The target was a glyoxalase/bleomycin resistance-like N-terminal domain-containing protein from Pseudomonadota.

Target sequence: MTRMIFVNMPVTDLGASMAFYQALGFENNPTFTDETAACMVWSETISVMLLTHDKWRTFTSRPIPPATPVR

Starting nanobody, numbered sequentially along the chain: QVQLQESGGGLVQAGGSLRLSCAASGRTDSLVGMGWFRQAPGKEREFVAAILIVNGLTYDADSVKGRFAISRDNAKNTVYLQMNSLKPEDTAVYYCAALTRMSTKATEEDFDYWGQGTQVTVSS

Predicted complex (target, then binder):
Amino acid sequence: MTRMIFVNMPVTDLGASMAFYQALGFENNPTFTDETAACMVWSETISVMLLTHDKWRTFTSRPIPPATPVR
Amino acid sequence: QVQLQESGGGLVQAGGSLRLSCAASGRTDSLVGMGWFRQAPGKEREFVAAILIVNGLTYDADSVKGRFAISRDNAKNTVYLQMNSLKPEDTAVYYCAALTRMSTKATEEDFDYWGQGTQVTVSS
């Protein structure tokens, strides 16, 4: 079984952060990149997801399902 | 090994809607993501939409943004492509694809497993 590491990070300026990670040696994956989130790949098993603040809020604010079914 | 089976394709009038399904089976515990690609006659295969299973984020191609939505069933082995406001240029064979590793090269080459395709035809 292959283990994957995905690190989600909120950023203020998506383009600038992408350029920073590219300079460090990460490569952008355009399939999983849009105006709100960018996938920056280090290896087949290590990636960083850069998220705009608005996207981050939706990701971290998702409703948690109830511990018990609604009855 | 992951096997993918598409369903839901067919003929639909322009402006109509269609929902594609893709059921994954086999060693699905290694899935990182699933998505949809399409290929129209005489064109290269193009990305349509994808969902990363590991974090639930979704991605749509600009050409379908606002009209198509990818989603996943709670059982985590089936994804759907809801296609609304269909246009004749959406006519293509739609392929389900699955990803078990992230490539350092960006492209459809990230996707390790592919379905056989389902035809979607949108008439004027």
């Amino acid at each position: 079984m292959t283990r994957m590491i995905f690190v989600n990070m909120p950023v203020t300026d998506l383009g600038a952060s992408m350029a920073f990670y590219q300079a460090l040696g990460f490569e952008n994956n355009p399939t999983f990149t849009d105006e709100t989130a960018a996938c920056m790949v280090w290896s087949e098993t290590i990636s960083v997801m850069l998220l705009t603040h608005d996207k981050w809020r939706t990701f971290t604010s998702r409703p948690i399902p109830p511990a018990t079914p609604v009855r | 090994q992951v096997q993918l089976q598409e369903s839901g394709g067919g003929l639909v009038q322009a402006g109509g809607s269609l929902r594609l399904s893709c059921a994954a089976s086999g060693r699905t515990d290694s899935l990182v993501g699933m998505g949809w690609f399409r290929q129209a006659p005489g064109k290269e295969r193009e990305f349509v939409a994808a969902i990363l299973i590991v974090n639930g984020l979704t991605y749509d191609a600009d050409s379908v943004k606002g009209r198509f939505a990818i989603s996943r069933d709670n059982a985590k082995n089936t994804v759907y492509l809801q296609m609304n406001s269909l246009k004749p240029e959406d006519t293509a064979v739609y392929y389900c694809a699955a990803l078990t590793r992230m490539s350092t090269k960006a492209t459809e080459e990230d996707f390790d497993y592919w379905g056989q395709g389902t035809q979607v035809t949108v008439s004027s």

All structures, and every verdict on whether a substitution strengthened, weakened or maintained binding, were computed rather than measured.

## Step 1: V54P and T104S

We begin with V54P in CDR2 and T104S in CDR3, which gave a comparable predicted binder. Proline lay against the target's F6, as valine had. Serine gave up threonine's contact with target V41 but added a hydrogen bond to target E27, perhaps an even trade. The starting nanobody remained the working design.

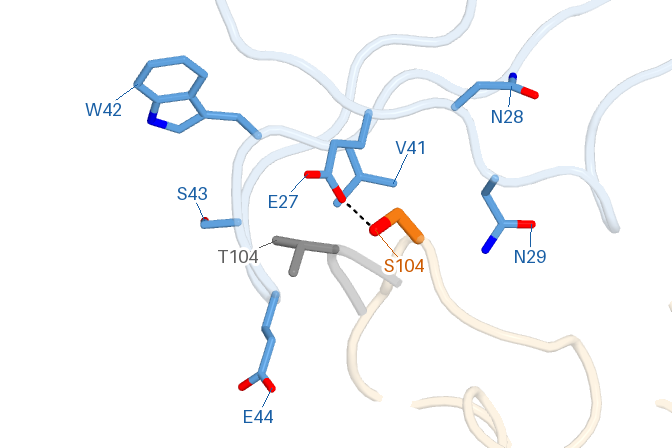
T104S near target E27 and V41, with the old side chain gray, the new one orange and target residues blue. The close-ups each come from a single predicted structure, whose polar contacts are dashed; only those that persist from model to model count as bonds in the text.

## Step 2: V54I, T100S and F111L

V54I in CDR2, with T100S and F111L in CDR3, made a poorer predicted binder. The original residues had, respectively, rested on the target's F6, grazed its M4 and leaned on its T31. The variant could not be placed reliably, so its contacts offered no explanation.

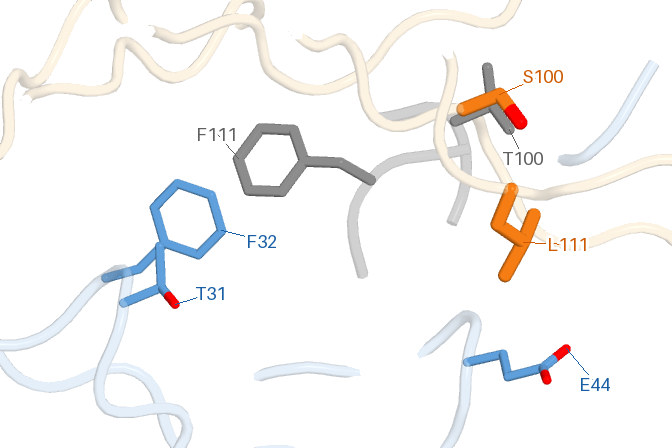
F111L and T100S, laid onto the earlier design's pose, near target T31, F32 and E44.

## Step 3: L57F, S103N and D110E

Next came L57F in CDR2 with S103N and D110E in CDR3, and the result was a better predicted binder. Where leucine had met only the target's F59, phenylalanine also reached M49, L51 and K55, a largely greasy patch suited to a broad ring. Binder N103 made a backbone hydrogen bond to target N29, while the longer acid at 110 kept its bond to N29 and added one to target T31. Any of these may have helped, and all three entered the working design.

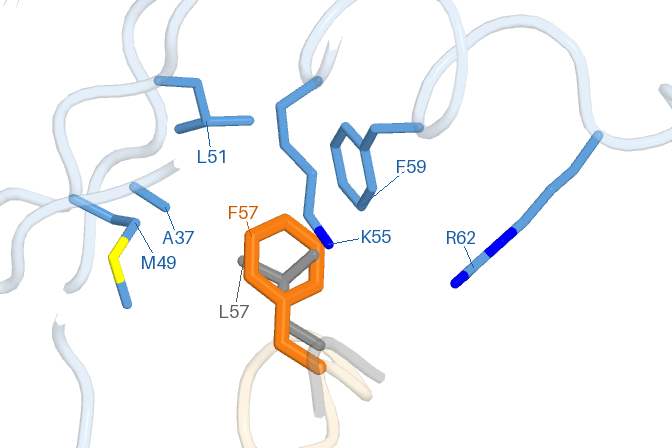
L57F beside target M49, L51, K55 and F59.

## Step 4: Y59F, M102Q and F111I

Combining Y59F in CDR2 with M102Q and F111I in CDR3 produced a far poorer predicted binder, with no dependable pose. The binder's M102 had nestled among target M4, F32, C39 and V41. A polar amide plausibly suited those surroundings badly, though the other two substitutions could share the blame.

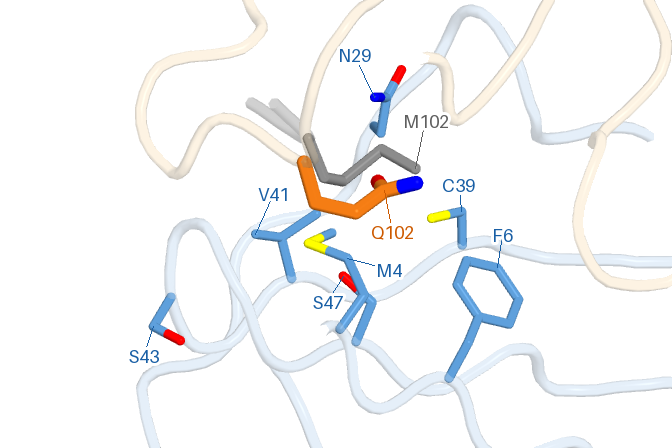
M102Q among target M4, F6, C39 and V41.

## Step 5: V32G and T107S

With V32G in CDR1 and T107S in CDR3, the nanobody was a poorer predicted binder. Glycine hardly reached target M4, where valine had rested. Serine kept the hydrogen bond to target T31 but lost threonine's packing there. Both removed nonpolar surface, so either could have been responsible.

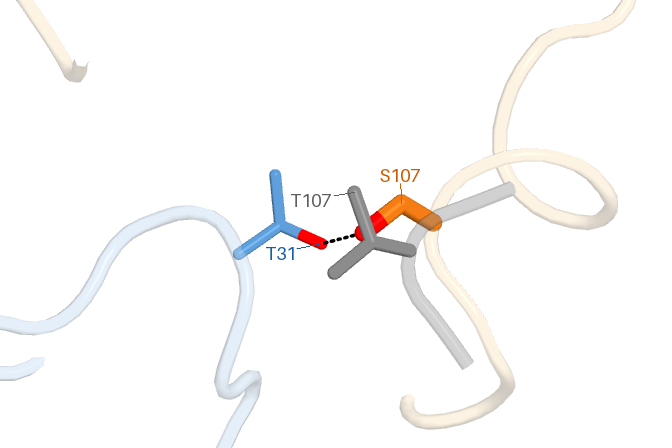
T107S beside target T31.

## Step 6: V32S

V32S alone, in CDR1, yielded a far poorer predicted binder. No trustworthy model of the complex emerged, but valine's earlier contact with target M4 suggested that this spot needed some hydrophobic bulk, which neither serine nor glycine supplies.

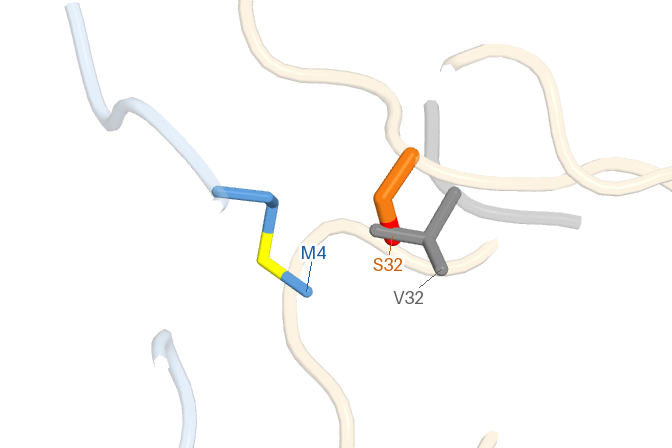
V32S beside target M4.

## Step 7: S30Q and F57Y

Pairing S30Q in CDR1 with F57Y in CDR2 led to a poorer predicted binder. Neither residue at 30 held a steady contact. Tyrosine retained target L51, K55 and F59 but lost M49, and elsewhere the binder let go of target M1 and C39. The added hydroxyl may have fitted the patch badly, although it was not tested alone.

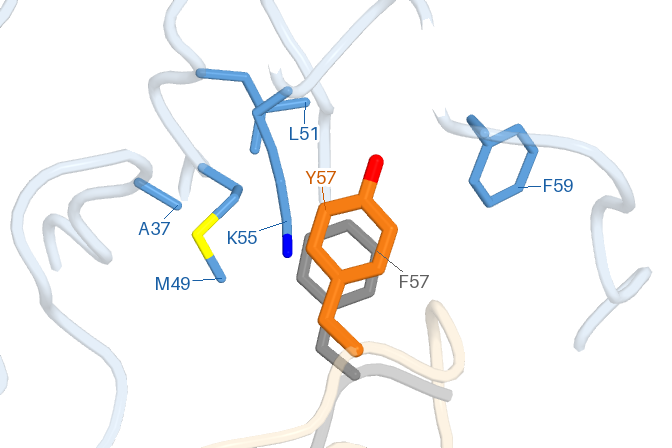
F57Y near target M49, L51, K55 and F59.

## Step 8: N55R, F57L and E110N

N55R and F57L in CDR2, together with E110N in CDR3, gave a poorer predicted binder. Arginine lay against target N8, W56 and F59 without asparagine's hydrogen bond to N8, and leucine no longer reached target M49. Binder N110 still bonded to target N29 and T31, which made the CDR2 substitutions the likelier cause.

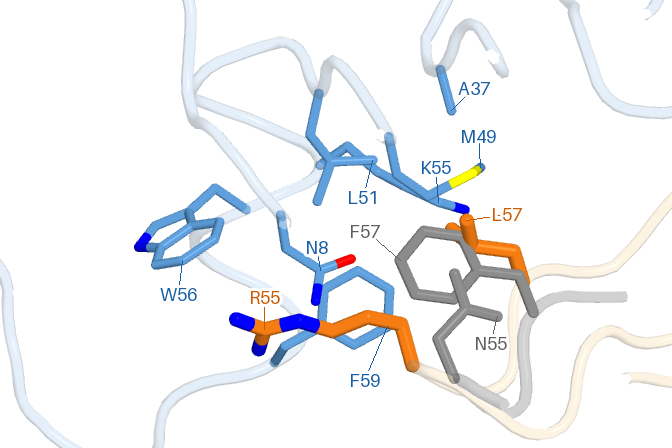
F57L and N55R near target N8, M49, W56 and F59.

## Step 9: F57Y and R101N

F57Y returned, this time with R101N in CDR3, and the pair made a poorer predicted binder. Its position on the target was uncertain. Neutral asparagine could not replace arginine's salt bridge with target E44, but the tyrosine might equally have contributed.

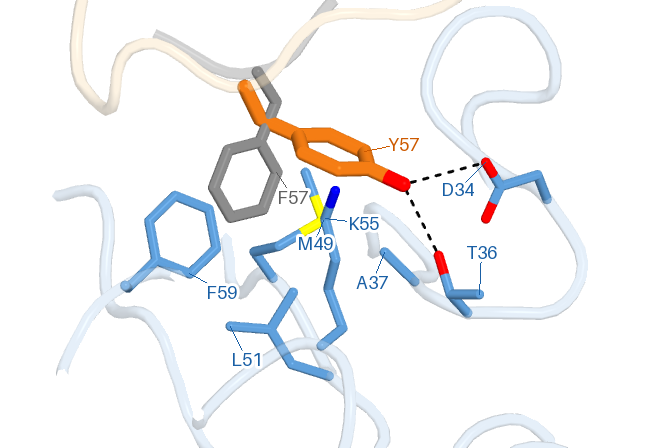
F57Y with target D34, A37, M49 and F59.

## Step 10: L52I

The single CDR2 substitution L52I left a poorer predicted binder. Isoleucine kept target F32 and added F6 and M49, yet binder D29, N55 and M102 lost their contacts with target M1, F6 and M4, respectively. Branching closer to the backbone may have disturbed the wider fit, so the working design kept its leucine.

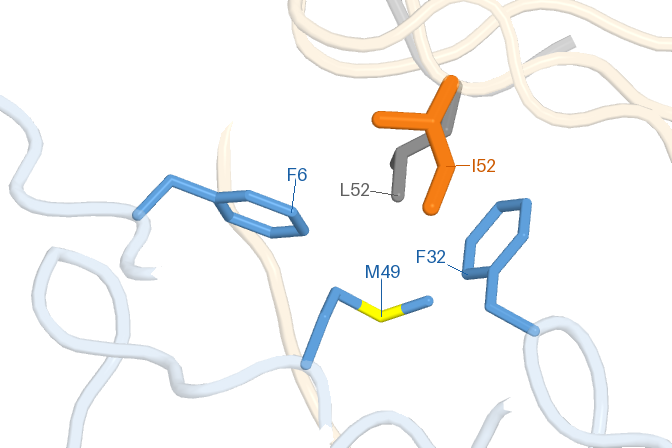
L52I among target F6, F32 and M49.

## Step 11: Y59T

Y59T, also in CDR2, produced a far better predicted binder. Threonine touched target F32 just as tyrosine had, so its own contacts did not explain the gain. Around it, binder F57 exchanged target L51 for F32, while binder L99 and M102 left F32, and CDR3 gained contacts with target N28 and N29. The smaller side chain perhaps allowed the loops to settle differently. This became the working design.

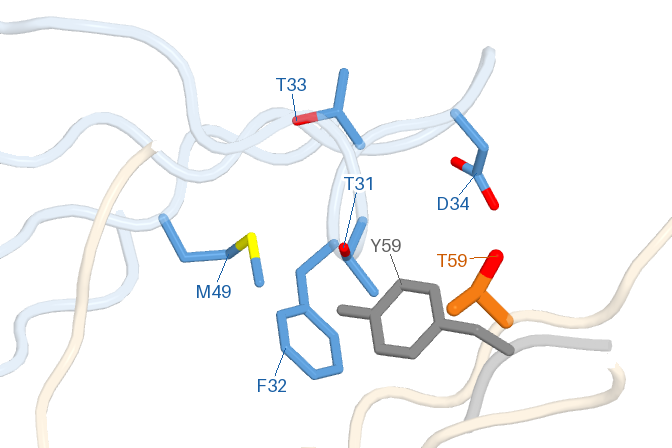
Y59T beside target T31, F32 and T33.

## Step 12: F57D

F57D turned the new working design into a far poorer predicted binder. The CDR2 ring had spanned target F32, D34, A37, M49, K55 and F59. Aspartate formed a salt bridge with K55 and still touched F59, but the rest was lost and the pose shifted. A charge pair apparently could not repay the loss of so much nonpolar contact.

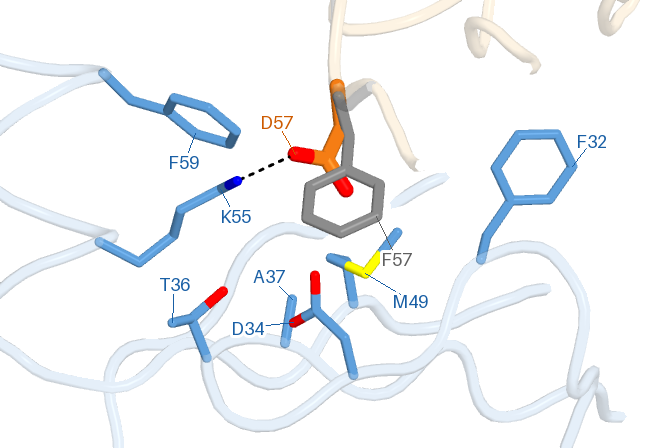
F57D near target F32, M49, K55 and F59.

## Step 13: N55M, F57T and E110N

From N55M and F57T in CDR2, plus E110N in CDR3, came a far poorer predicted binder. Methionine lost the hydrogen bond to target N8, threonine kept only target M49 from the ring's patch, and the new asparagine bonded to target N29 but not T31. Each site gave something up, so none could be singled out.

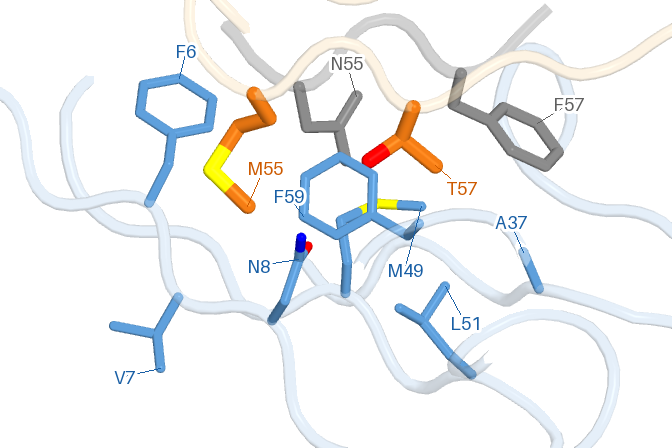
F57T and N55M near target F6, N8, M49 and F59.

## Step 14: D29P

D29P in CDR1 gave a roughly equivalent predicted binder. Aspartate had rested on target M1, whereas proline made no lasting contact, suggesting that this touch at the end of the target's chain mattered little. The substitution was not carried forward.

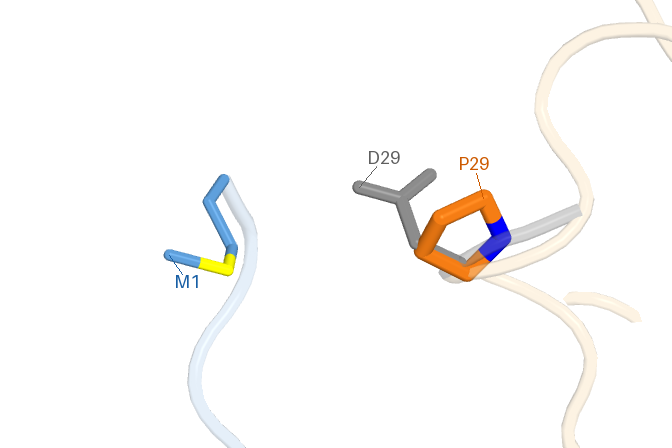
D29P near target M1.

## Step 15: V54R, N103G and T107F

With V54R in CDR2 and N103G and T107F in CDR3, the design was a poorer predicted binder. Arginine traded packing on target F6 for a hydrogen bond to the backbone of target M4. Glycine preserved the backbone bond to target N29, and phenylalanine still met target T31. Binder F47 and M102 lost contacts as others formed, leaving no clear single cause.

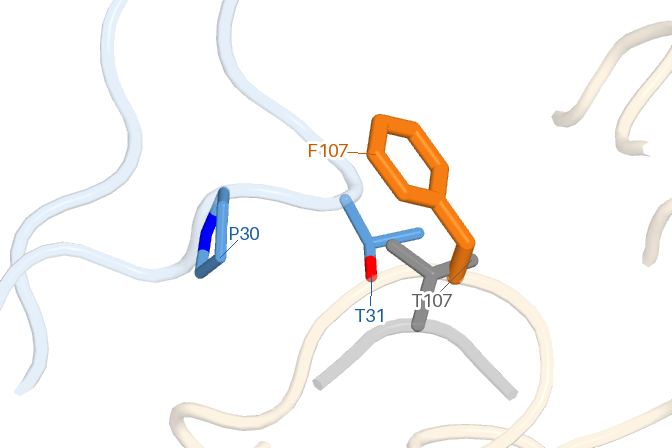
T107F beside target P30 and T31.

## Step 16: V54P and T107G

V54P in CDR2 and T107G in CDR3 together made a better predicted binder. Proline kept target F6 and also reached M4. Glycine gave up threonine's hydrogen bond and packing at target T31, while binder E110 settled against T31 and binder L52 against target M49. Proline had brought no net gain alongside T104S, so the benefit may have come from glycine, the pairing or the changed surroundings. Both joined the working design.

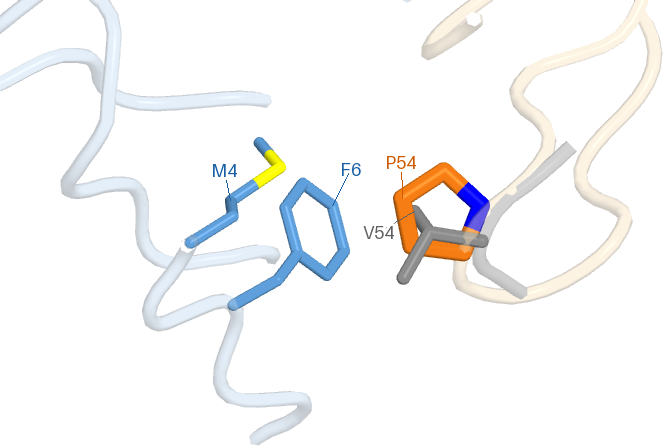
V54P beside target M4 and F6.

## Step 17: N55F

N55F in CDR2 resulted in a far poorer predicted binder. Phenylalanine retained target F6, N8 and F59 and even added M49, but could not hydrogen-bond to N8. Arginine and methionine had lost that same bond, which suggested that a compact polar partner mattered more here than extra bulk.

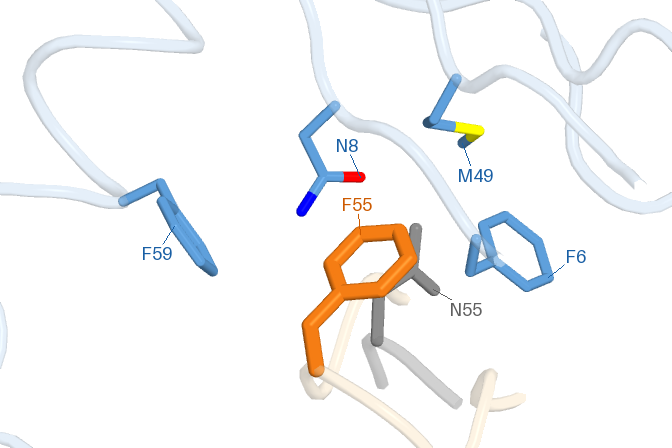
N55F among target F6, N8, M49 and F59.

## What the predictions favored

The best design came from step 16 and was a far better predicted binder than the start, with a confidently modelled interface. It carried V54P, L57F, Y59T, S103N, T107G and D110E.

Final sequence: QVQLQESGGGLVQAGGSLRLSCAASGRTDSLVGMGWFRQAPGKEREFVAAILIPNGFTTDADSVKGRFAISRDNAKNTVYLQMNSLKPEDTAVYYCAALTRMNTKAGEEEFDYWGQGTQVTVSS

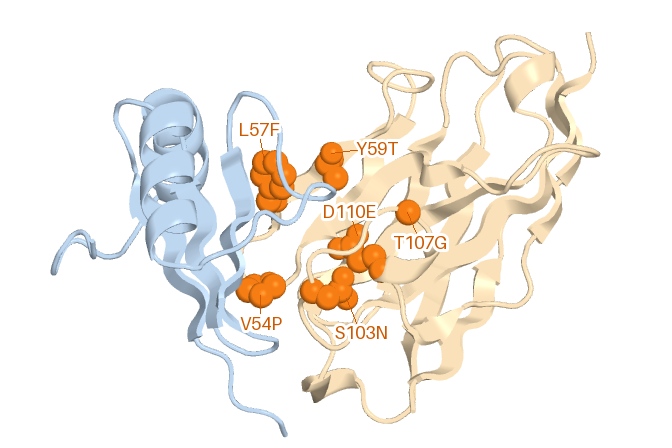
The final complex, with the target pale blue, the binder pale orange and side chains that differ from the start as orange spheres.

The clearest preferences lay in CDR2. The predictions favored phenylalanine at 57 across the target's F32, M49 and F59, asparagine at 55 bonded to target N8, leucine over isoleucine at 52, and small threonine over tyrosine at 59. Valine or proline at 54 covered target F6, and in CDR1, valine at 32 covered target M4.

In CDR3, where substitutions were only tested in groups, the evidence was softer. The favored design paired R101 with target E44, set hydrophobic M102 against target M4 and V41, and used N103, T104 and E110 to hydrogen-bond along the target's loop from E27 to T31.

The predictions argued against making binder position 32 tiny or polar, replacing the ring at 57 with an acid, or giving up the hydrogen bond at 55 for a larger side chain, even one that touched more of the target.